# Minibinder mutants against a DUF1801 domain-containing protein

The target is a DUF1801 domain-containing protein from a Chloroflexota bacterium.

Target sequence: MGSGGHQTDLQAVARDRCAAISHCCENRRVTVDEFVQKKVPPQYRDLVSELRVLLRKNMPGIEELISYGVPMYRYDKPVAWITPSKSGVSLGFRDGTAIEDKHGLLKGKGKGARNVHMKKVEDIDKAALRDYIKQAVKLDRGRS

Starting minibinder: MSEERRRAILRELRDMLRSIRRKFKDLEDVDILESRFDLLEDVDDDDDFEELADYFLDIYSELV

The predicted pose of the binder on its target:
Amino acid sequence: MGSGGHQTDLQAVARDRCAAISHCCENRRVTVDEFVQKKVPPQYRDLVSELRVLLRKNMPGIEELISYGVPMYRYDKPVAWITPSKSGVSLGFRDGTAIEDKHGLLKGKGKGARNVHMKKVEDIDKAALRDYIKQAVKLDRGRS
Amino acid sequence: MSEERRRAILRELRDMLRSIRRKFKDLEDVDILESRFDLLEDVDDDDDFEELADYFLDIYSELV
């Protein structure tokens, strides 16, 4: 397996990762478009693009940016984010436990956030996700 | 990576999460950290685990 370096240098790995991210931001603006081209596995690029469209369409005035290393969707505070990986794409909602889950797609065990896991464009249930997104926006506005 | 190494990393990240929740118990960004930690506990693929752990650490460094 050859992973001994990771075991002994967890703190060093964390510092190295932070430094690398910092250098990238300092040298170039990182857009969500650029993130998709460089960090999202090719097979999931269409999936991520569909989610971006759905989020922007249903979140009036939302800011889309790279924050904490992922596409983030926020007003004054974070509302939702997209976490790509080699095994799929997750759409996370900060207020997930407060969302009424009529569709059964919300996953997670945390005290606030929930996630929807998808592996291909056909997994996108647009009606369900639109419902979750609308509830998330309403929850965010009610907290102001 | 070995199961024991994965558990050691999770244990350390859980301690970090507990510490920052104690310090910032009402901060919404801590809920984002909890979400990321929940994903870490369920991932079997080593590359996914490392990538999600990196994202956890990025969020953590923004809060401290």

Every structure and outcome here is computed, and nothing has been measured.

## S35W+D58Y

The starting design is the current lead. Its Ser35, in helix 2, rests on target Trp81 and hydrogen-bonds to target Asn115, while its Asp58, in helix 3, only grazes target Ile21.

The mutant scores below the lead and has no reliable pose. Tryptophan probably fits poorly in serine's small polar site, though D58Y may contribute.

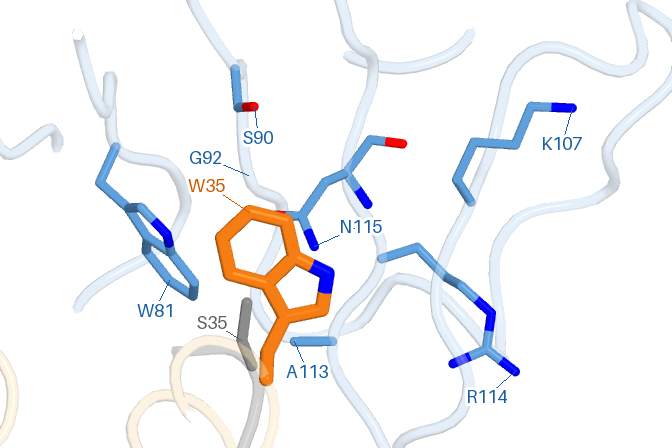
S35W laid onto the lead's pose near target Trp81 and Asn115, with the old side chain gray, the new one orange and target residues blue. These views use one predicted model apiece and draw its polar contacts as dashes; a bond that most other predictions lack is treated as absent in the text.

## D47T+D54E

Both mutations are in helix 3. Binder Asp47 forms a salt bridge with target Lys86, and Asp54 lies against target Arg17.

The mutant scores about level with the lead, which is kept. Thr47 still touches Lys86 without the charge pair, and Glu54 has no lasting target contact. Neither original interaction seems essential.

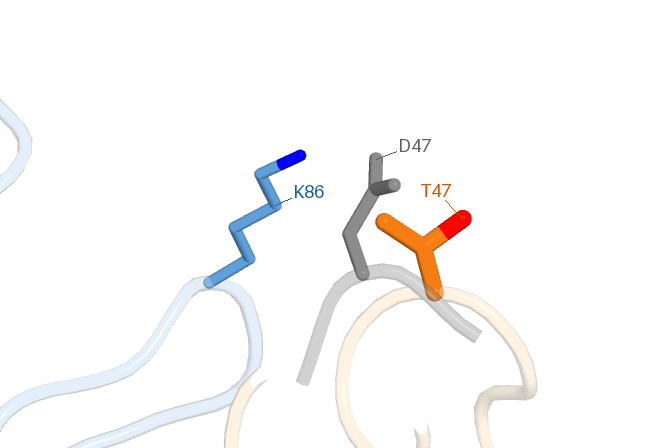
D47T beside target Lys86.

## E28D+I32F

In helix 2, binder Glu28 forms salt bridges with target Lys77 and Arg94, and Ile32 leans on target Trp81.

This pair scores above the current lead and replaces it. Asp28 keeps the Arg94 bridge and touches target Lys77 and Pro78. Phe32 reaches beyond Trp81 to target Tyr68, Val70 and Met72. Fuller coverage of this hydrophobic patch is a plausible reason, but neither mutation is tested alone.

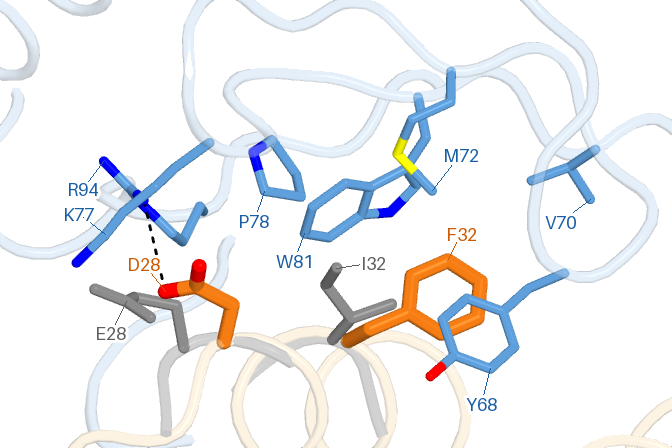
E28D+I32F with target Tyr68, Val70, Met72, Lys77, Pro78, Trp81 and Arg94.

## D38Q

Binder Asp38, in helix 2, sits against a target loop at Gly108 and hydrogen-bonds to the backbone of Lys109.

The mutant scores far below the lead, with no dependable pose. In this sequence background, the loop's backbone may rely on a short, charged acceptor that the longer, neutral glutamine does not replace.

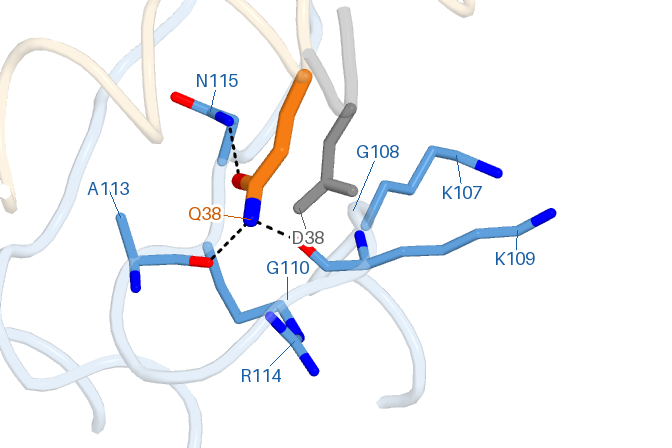
D38Q beside target Gly108, Lys109, Gly110 and Asn115.

## Y55K+I59V

In helix 3, binder Tyr55 has no consistent target contact, and Ile59 rests on target Tyr68.

Scoring above the current lead, this mutant takes its place. Lys55 brushes target Gly69, and Val59 stays on Tyr68. Binder Asp28 loses its contact with target Pro78 and its bridge to target Arg94, and binder Arg36 loses a hydrogen bond to target Thr83. The contacts do not explain the gain.

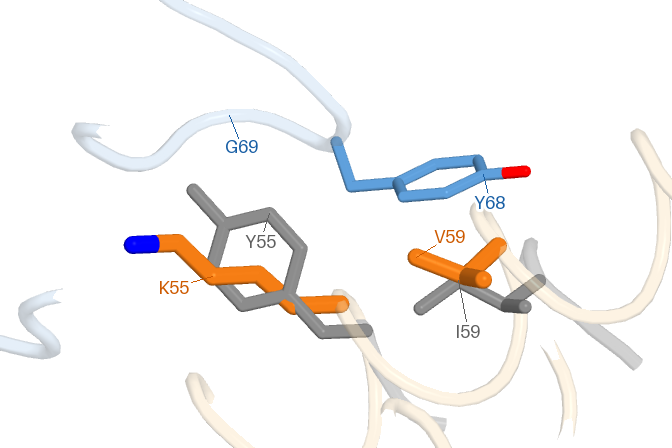
Y55K+I59V near target Tyr68 and Gly69.

## D29W

Binder Asp29, in helix 2, touches target Tyr68 and hydrogen-bonds to it.

The mutant scores roughly even with the lead and is not adopted. Trp29 gives up the hydrogen bond but spreads over target Tyr68, Met72 and Pro78. Binder Arg21 and Asp31 gain contacts, while Asp38 loses its bond to the backbone of target Lys109. Gains and losses may cancel.

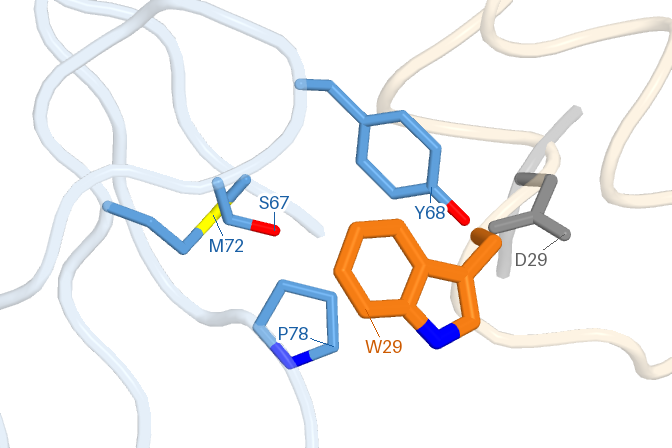
D29W with target Tyr68, Met72 and Pro78.

## S35F+L63M

Binder Ser35 hydrogen-bonds to target Trp81 and Asn115. Leu63, near the end of helix 3, only skims target Tyr68.

The result scores below the current lead. Phe35 touches target Trp81, Gly92 and Ala113 without serine's hydrogen bonds, and Met63 has no stable contact. The binder shifts, with Phe32 leaving target Met72 and Asp28 trading target Arg94 for Pro78. Bulk at position 35 probably displaces the helix, although L63M is not ruled out.

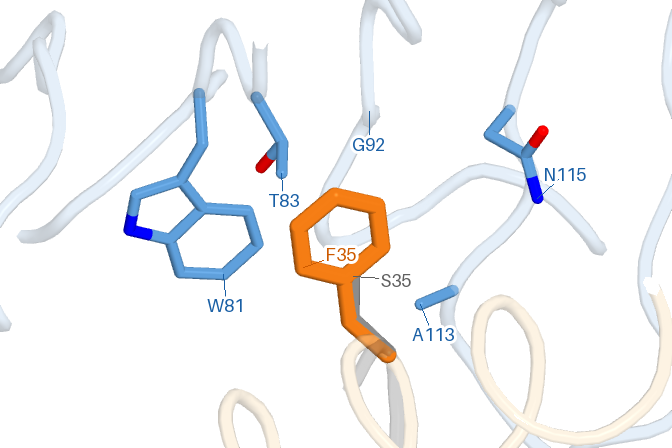
S35F, with the old binder laid onto the new pose, near target Trp81, Gly92, Ala113 and Asn115.

## D48R

Binder Asp48, in helix 3, hydrogen-bonds to the backbone of target Lys86 and Ser87 and to the Ser87 side chain.

The mutation scores far below the lead and yields no trustworthy pose. A carboxylate suits a loop offering backbone NH groups and a hydroxyl. Arginine cannot accept such bonds and is likely repelled by Lys86.

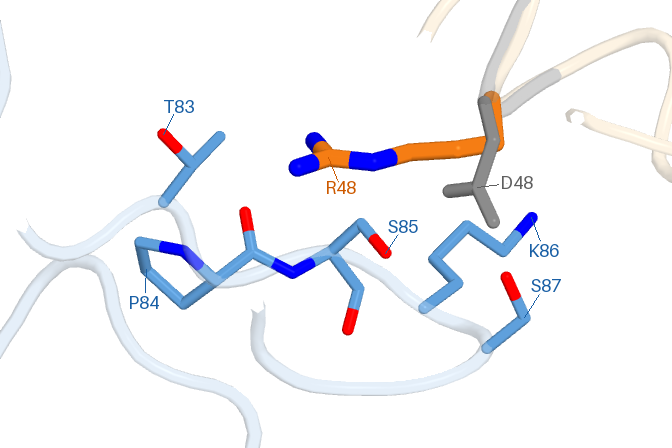
D48R laid onto the lead's pose at target Ser85, Lys86 and Ser87.

## E34K+R36N

In helix 2, binder Glu34 lies along target Gly110 and Lys111 and hydrogen-bonds to the backbone of Lys111, Gly112 and Ala113. Binder Arg36 lightly touches target Tyr68, Val70 and Thr83.

This mutant scores far below the lead, and its placement is uncertain. Swapping an acceptor for a positive charge beside a lysine-rich loop is a likely cause, though R36N may add to it.

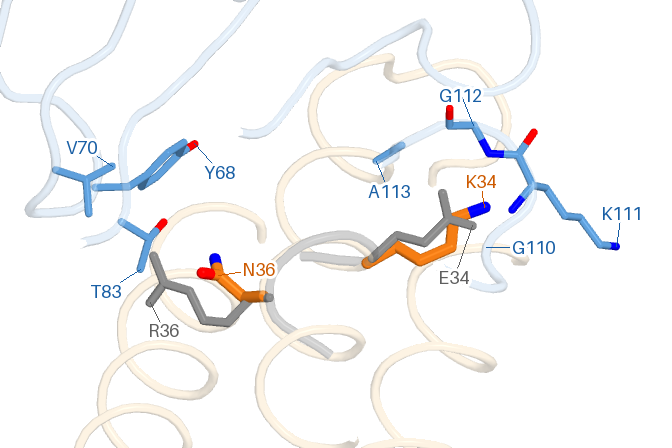
E34K+R36N laid onto the lead's pose, with target Tyr68, Val70, Thr83 and Gly110 to Ala113.

## E34Q

Binder Glu34, which holds the target backbone from Lys111 to Ala113, is now mutated alone to an amide of similar size.

The mutant scores far below the current lead. Gln34 touches only target Gly110, and binder Asp31 comes off target Arg94. Since the shape hardly changes, the negative charge appears to matter here.

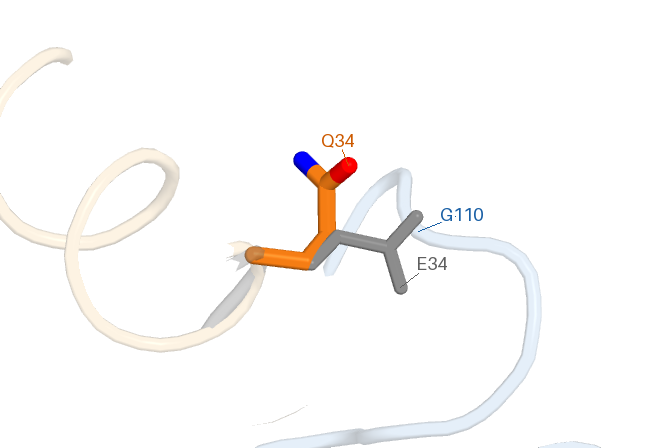
E34Q beside target Gly110, with the old binder laid onto the new pose.

## S35L+L63W

Binder Ser35 is bonded to target Trp81 and Asn115, whereas Leu63 sits at the fringe of target Tyr68.

Together the mutations score far below the lead, leaving no credible pose. Tryptophan, phenylalanine and leucine at position 35 all accompany a drop. That suggests a site for a small polar residue, although each comes with another mutation.

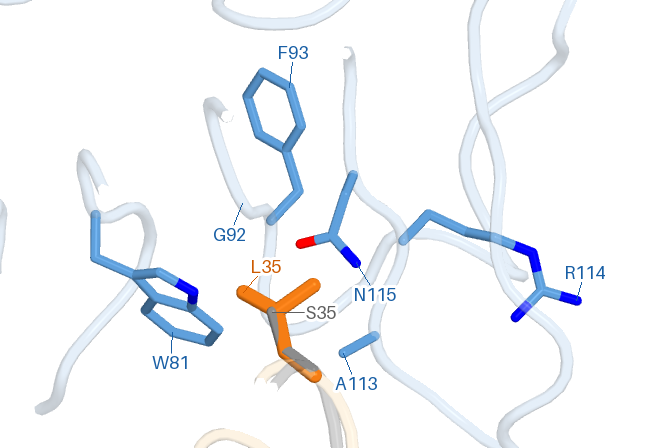
S35L laid onto the lead's pose near target Trp81, Gly92 and Asn115.

## D38K+L39N+E62M

Binder Asp38 bonds to the backbone of target Lys109, Leu39 covers target Thr83, Ser90 and Asn115, and Glu62 lies against target Tyr68.

The triple mutant scores far below the lead and cannot be placed with confidence. Lys38 would bring positive charge to a basic loop, and Asn39 would remove hydrophobic cover from the target's strands. The effects of the mutations cannot be separated.

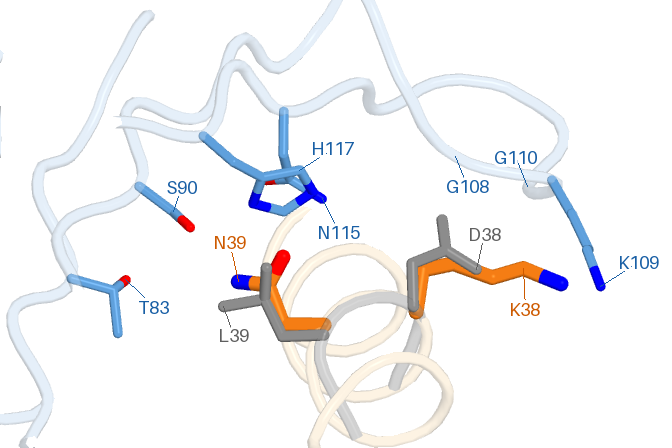
D38K+L39N laid onto the lead's pose, with target Thr83, Ser90, Gly108, Lys109 and Asn115.

## L57V

Binder Leu57, in helix 3, makes no persistent contact with the target.

The mutant scores above the current lead and succeeds it. Val57 makes no such contact either, so the interface offers no explanation. An effect on the binder's own packing is possible.

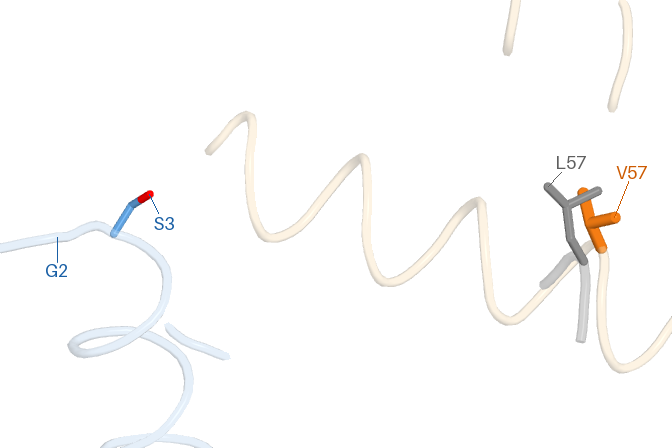
L57V with target Gly2 and Ser3.

## D31E+D38Q+D54R

Binder Asp31, in helix 2, touches target Arg94. Asp38 rests on target Gly108 and bonds to the backbone of Lys109 and Gly110. Asp54 has no regular target contact at this stage.

The combination scores above the lead and is carried forward. Glu31 keeps Arg94, reaches target Gly112 and bonds to the backbone of Ala113. Gln38 stays on Gly108 and bonds to target Asn115, while Arg54 finds no steady partner. Binder Asp29 gains target Pro78, and binder Glu34 loses its bonds to target Lys111 and Gly112.

D38Q alone scored far below an earlier lead, so its effect evidently depends on context. The longer Glu31 may supply another hold on the loop, but no mutation here can take sole credit.

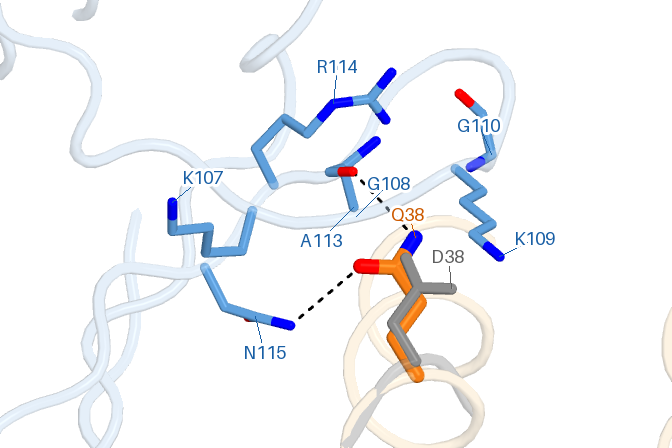
D38Q with target Gly108, Lys109, Gly110 and Asn115.

## E31H+L39A

Binder Glu31 spans target Arg94, Gly112 and the Ala113 backbone. Leu39 sits on target Thr83, Ser90 and Asn115.

The mutant scores far below the current lead, with no well-defined pose. Histidine removes the negative charge near Arg94, and alanine is probably too short to cover the strands. Either could be responsible.

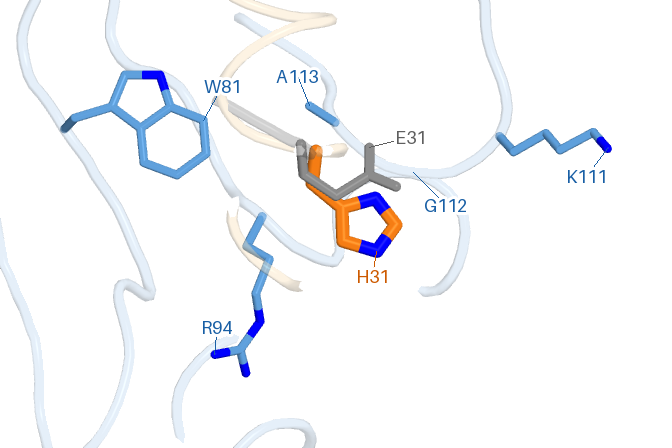
E31H near target Trp81, Arg94, Gly112 and Ala113.

## E34L+L63I

Binder Glu34 now rests on target Gly110 and Ala113, and Leu63 just reaches target Tyr68.

This pair scores below the lead. Leu34 only brushes the target loop from Lys109 to Ala113, Ile63 remains marginal, and binder Asp29 leaves target Pro78. As with lysine and glutamine at position 34, losing the acid beside a basic loop is the likely cost.

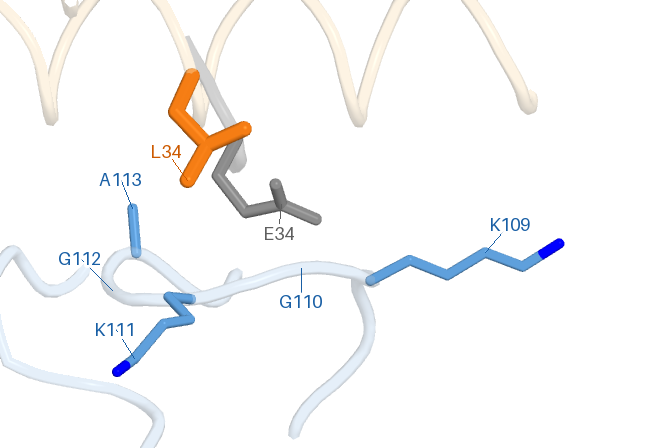
E34L along target Lys109 to Ala113.

## D29Y+E31H

Binder Asp29 hydrogen-bonds to target Tyr68 and touches Pro78. Glu31 lies by target Arg94 and bonds to the backbone of Ala113.

The mutant scores far below the current lead. Tyr29 still touches Tyr68 and Pro78 but bonds to target Arg74 instead. His31 stays by Arg94 and Gly112 without the Ala113 bond. Binder Glu34 regains its bonds to target Lys111 and Gly112, while Ser35 loses a backbone bond to target Asn115. Position 29 tolerated tryptophan earlier and both His31 mutants fall sharply, so E31H is the likelier cause.

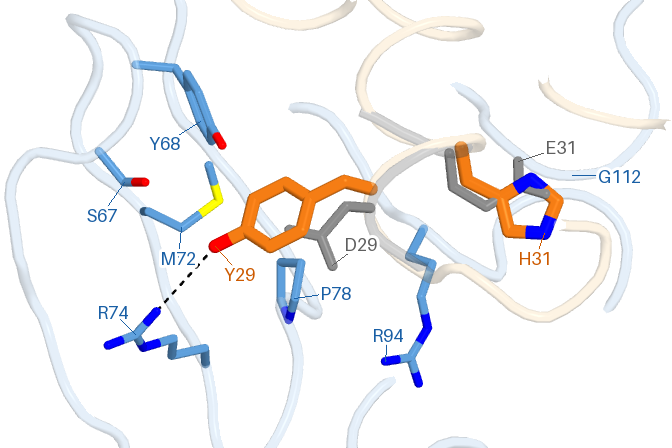
D29Y+E31H, with the old binder laid onto the new pose, near target Tyr68, Arg74, Pro78, Arg94 and Gly112.

## E31D+E62V

Binder Glu31 reaches from target Arg94 to Gly112 and Ala113, while Glu62 grazes target Tyr68.

The mutant scores below the lead, which stays in place. Asp31 touches only Arg94, and Val62 brushes target Ile21. Binder Glu34 recovers backbone bonds to target Lys111, Gly112 and Ala113, but Asp29 loses target Pro78. The charge at position 31 is unchanged, so glutamate's reach seems to matter, though E62V may contribute.

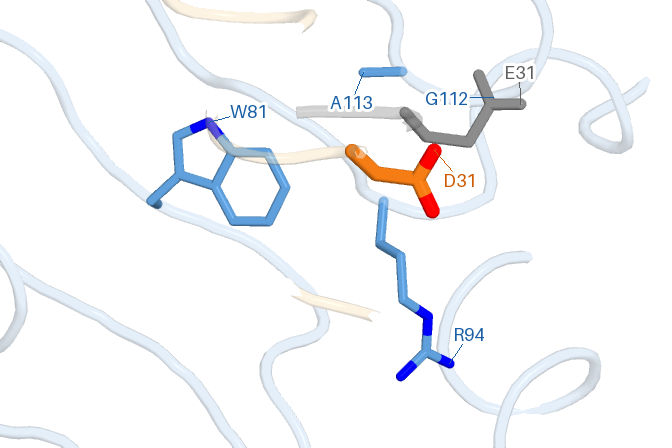
E31D near target Arg94, Gly112 and Ala113.

## Resulting design

The best design overall is the D31E+D38Q+D54R mutant, which also carries E28D, I32F, Y55K, L57V and I59V. It scores far above the starting design, and its interface is predicted with confidence.

Final sequence: MSEERRRAILRELRDMLRSIRRKFKDLDDVEFLESRFQLLEDVDDDDDFEELARKFVDVYSELV

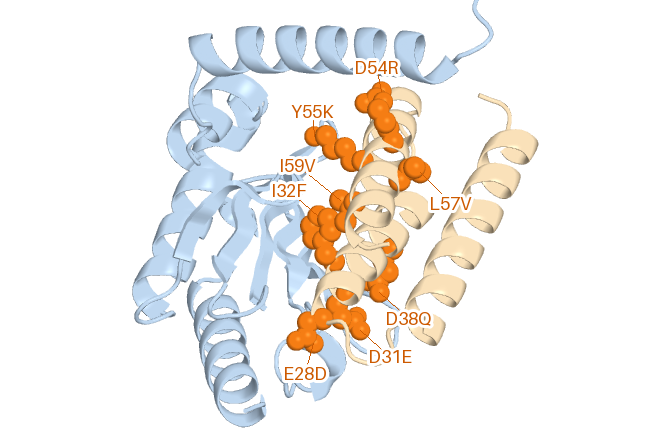
The final complex, with the target pale blue, the binder pale orange and side chains that differ from the start as orange spheres.

## What the target wants

The predictions favor an interface carried mainly by helix 2. Binder Phe32 covers the hydrophobic patch of target Tyr68, Val70, Met72 and Trp81, with Val59 also on Tyr68. Position 35 suits a small polar residue that bonds to target Trp81 and Asn115, and position 39 suits a leucine-sized hydrophobe over target Thr83 and Ser90. Support for these choices comes from combined mutations.

Around that center, the predictions favor acids facing the target's basic loops. Single mutations support Glu34 by the Gly110 to Ala113 stretch and Asp48 at Lys86 and Ser87. Glutamate is preferred at position 31, where it spans target Arg94 and Ala113, and Asp28 ends up paired with target Arg143. Position 38 takes a hydrogen-bonding residue: aspartate, or glutamine in the later background that includes Glu31 and Arg54. Positions 29, 47 and 54 appear more tolerant.

The changes to avoid, on these predictions, are bulk at 35, loss of the acid at 31, 34 or 48, lysine at 38, and a small or polar residue at 39. Added contacts alone do not guarantee stronger predicted binding.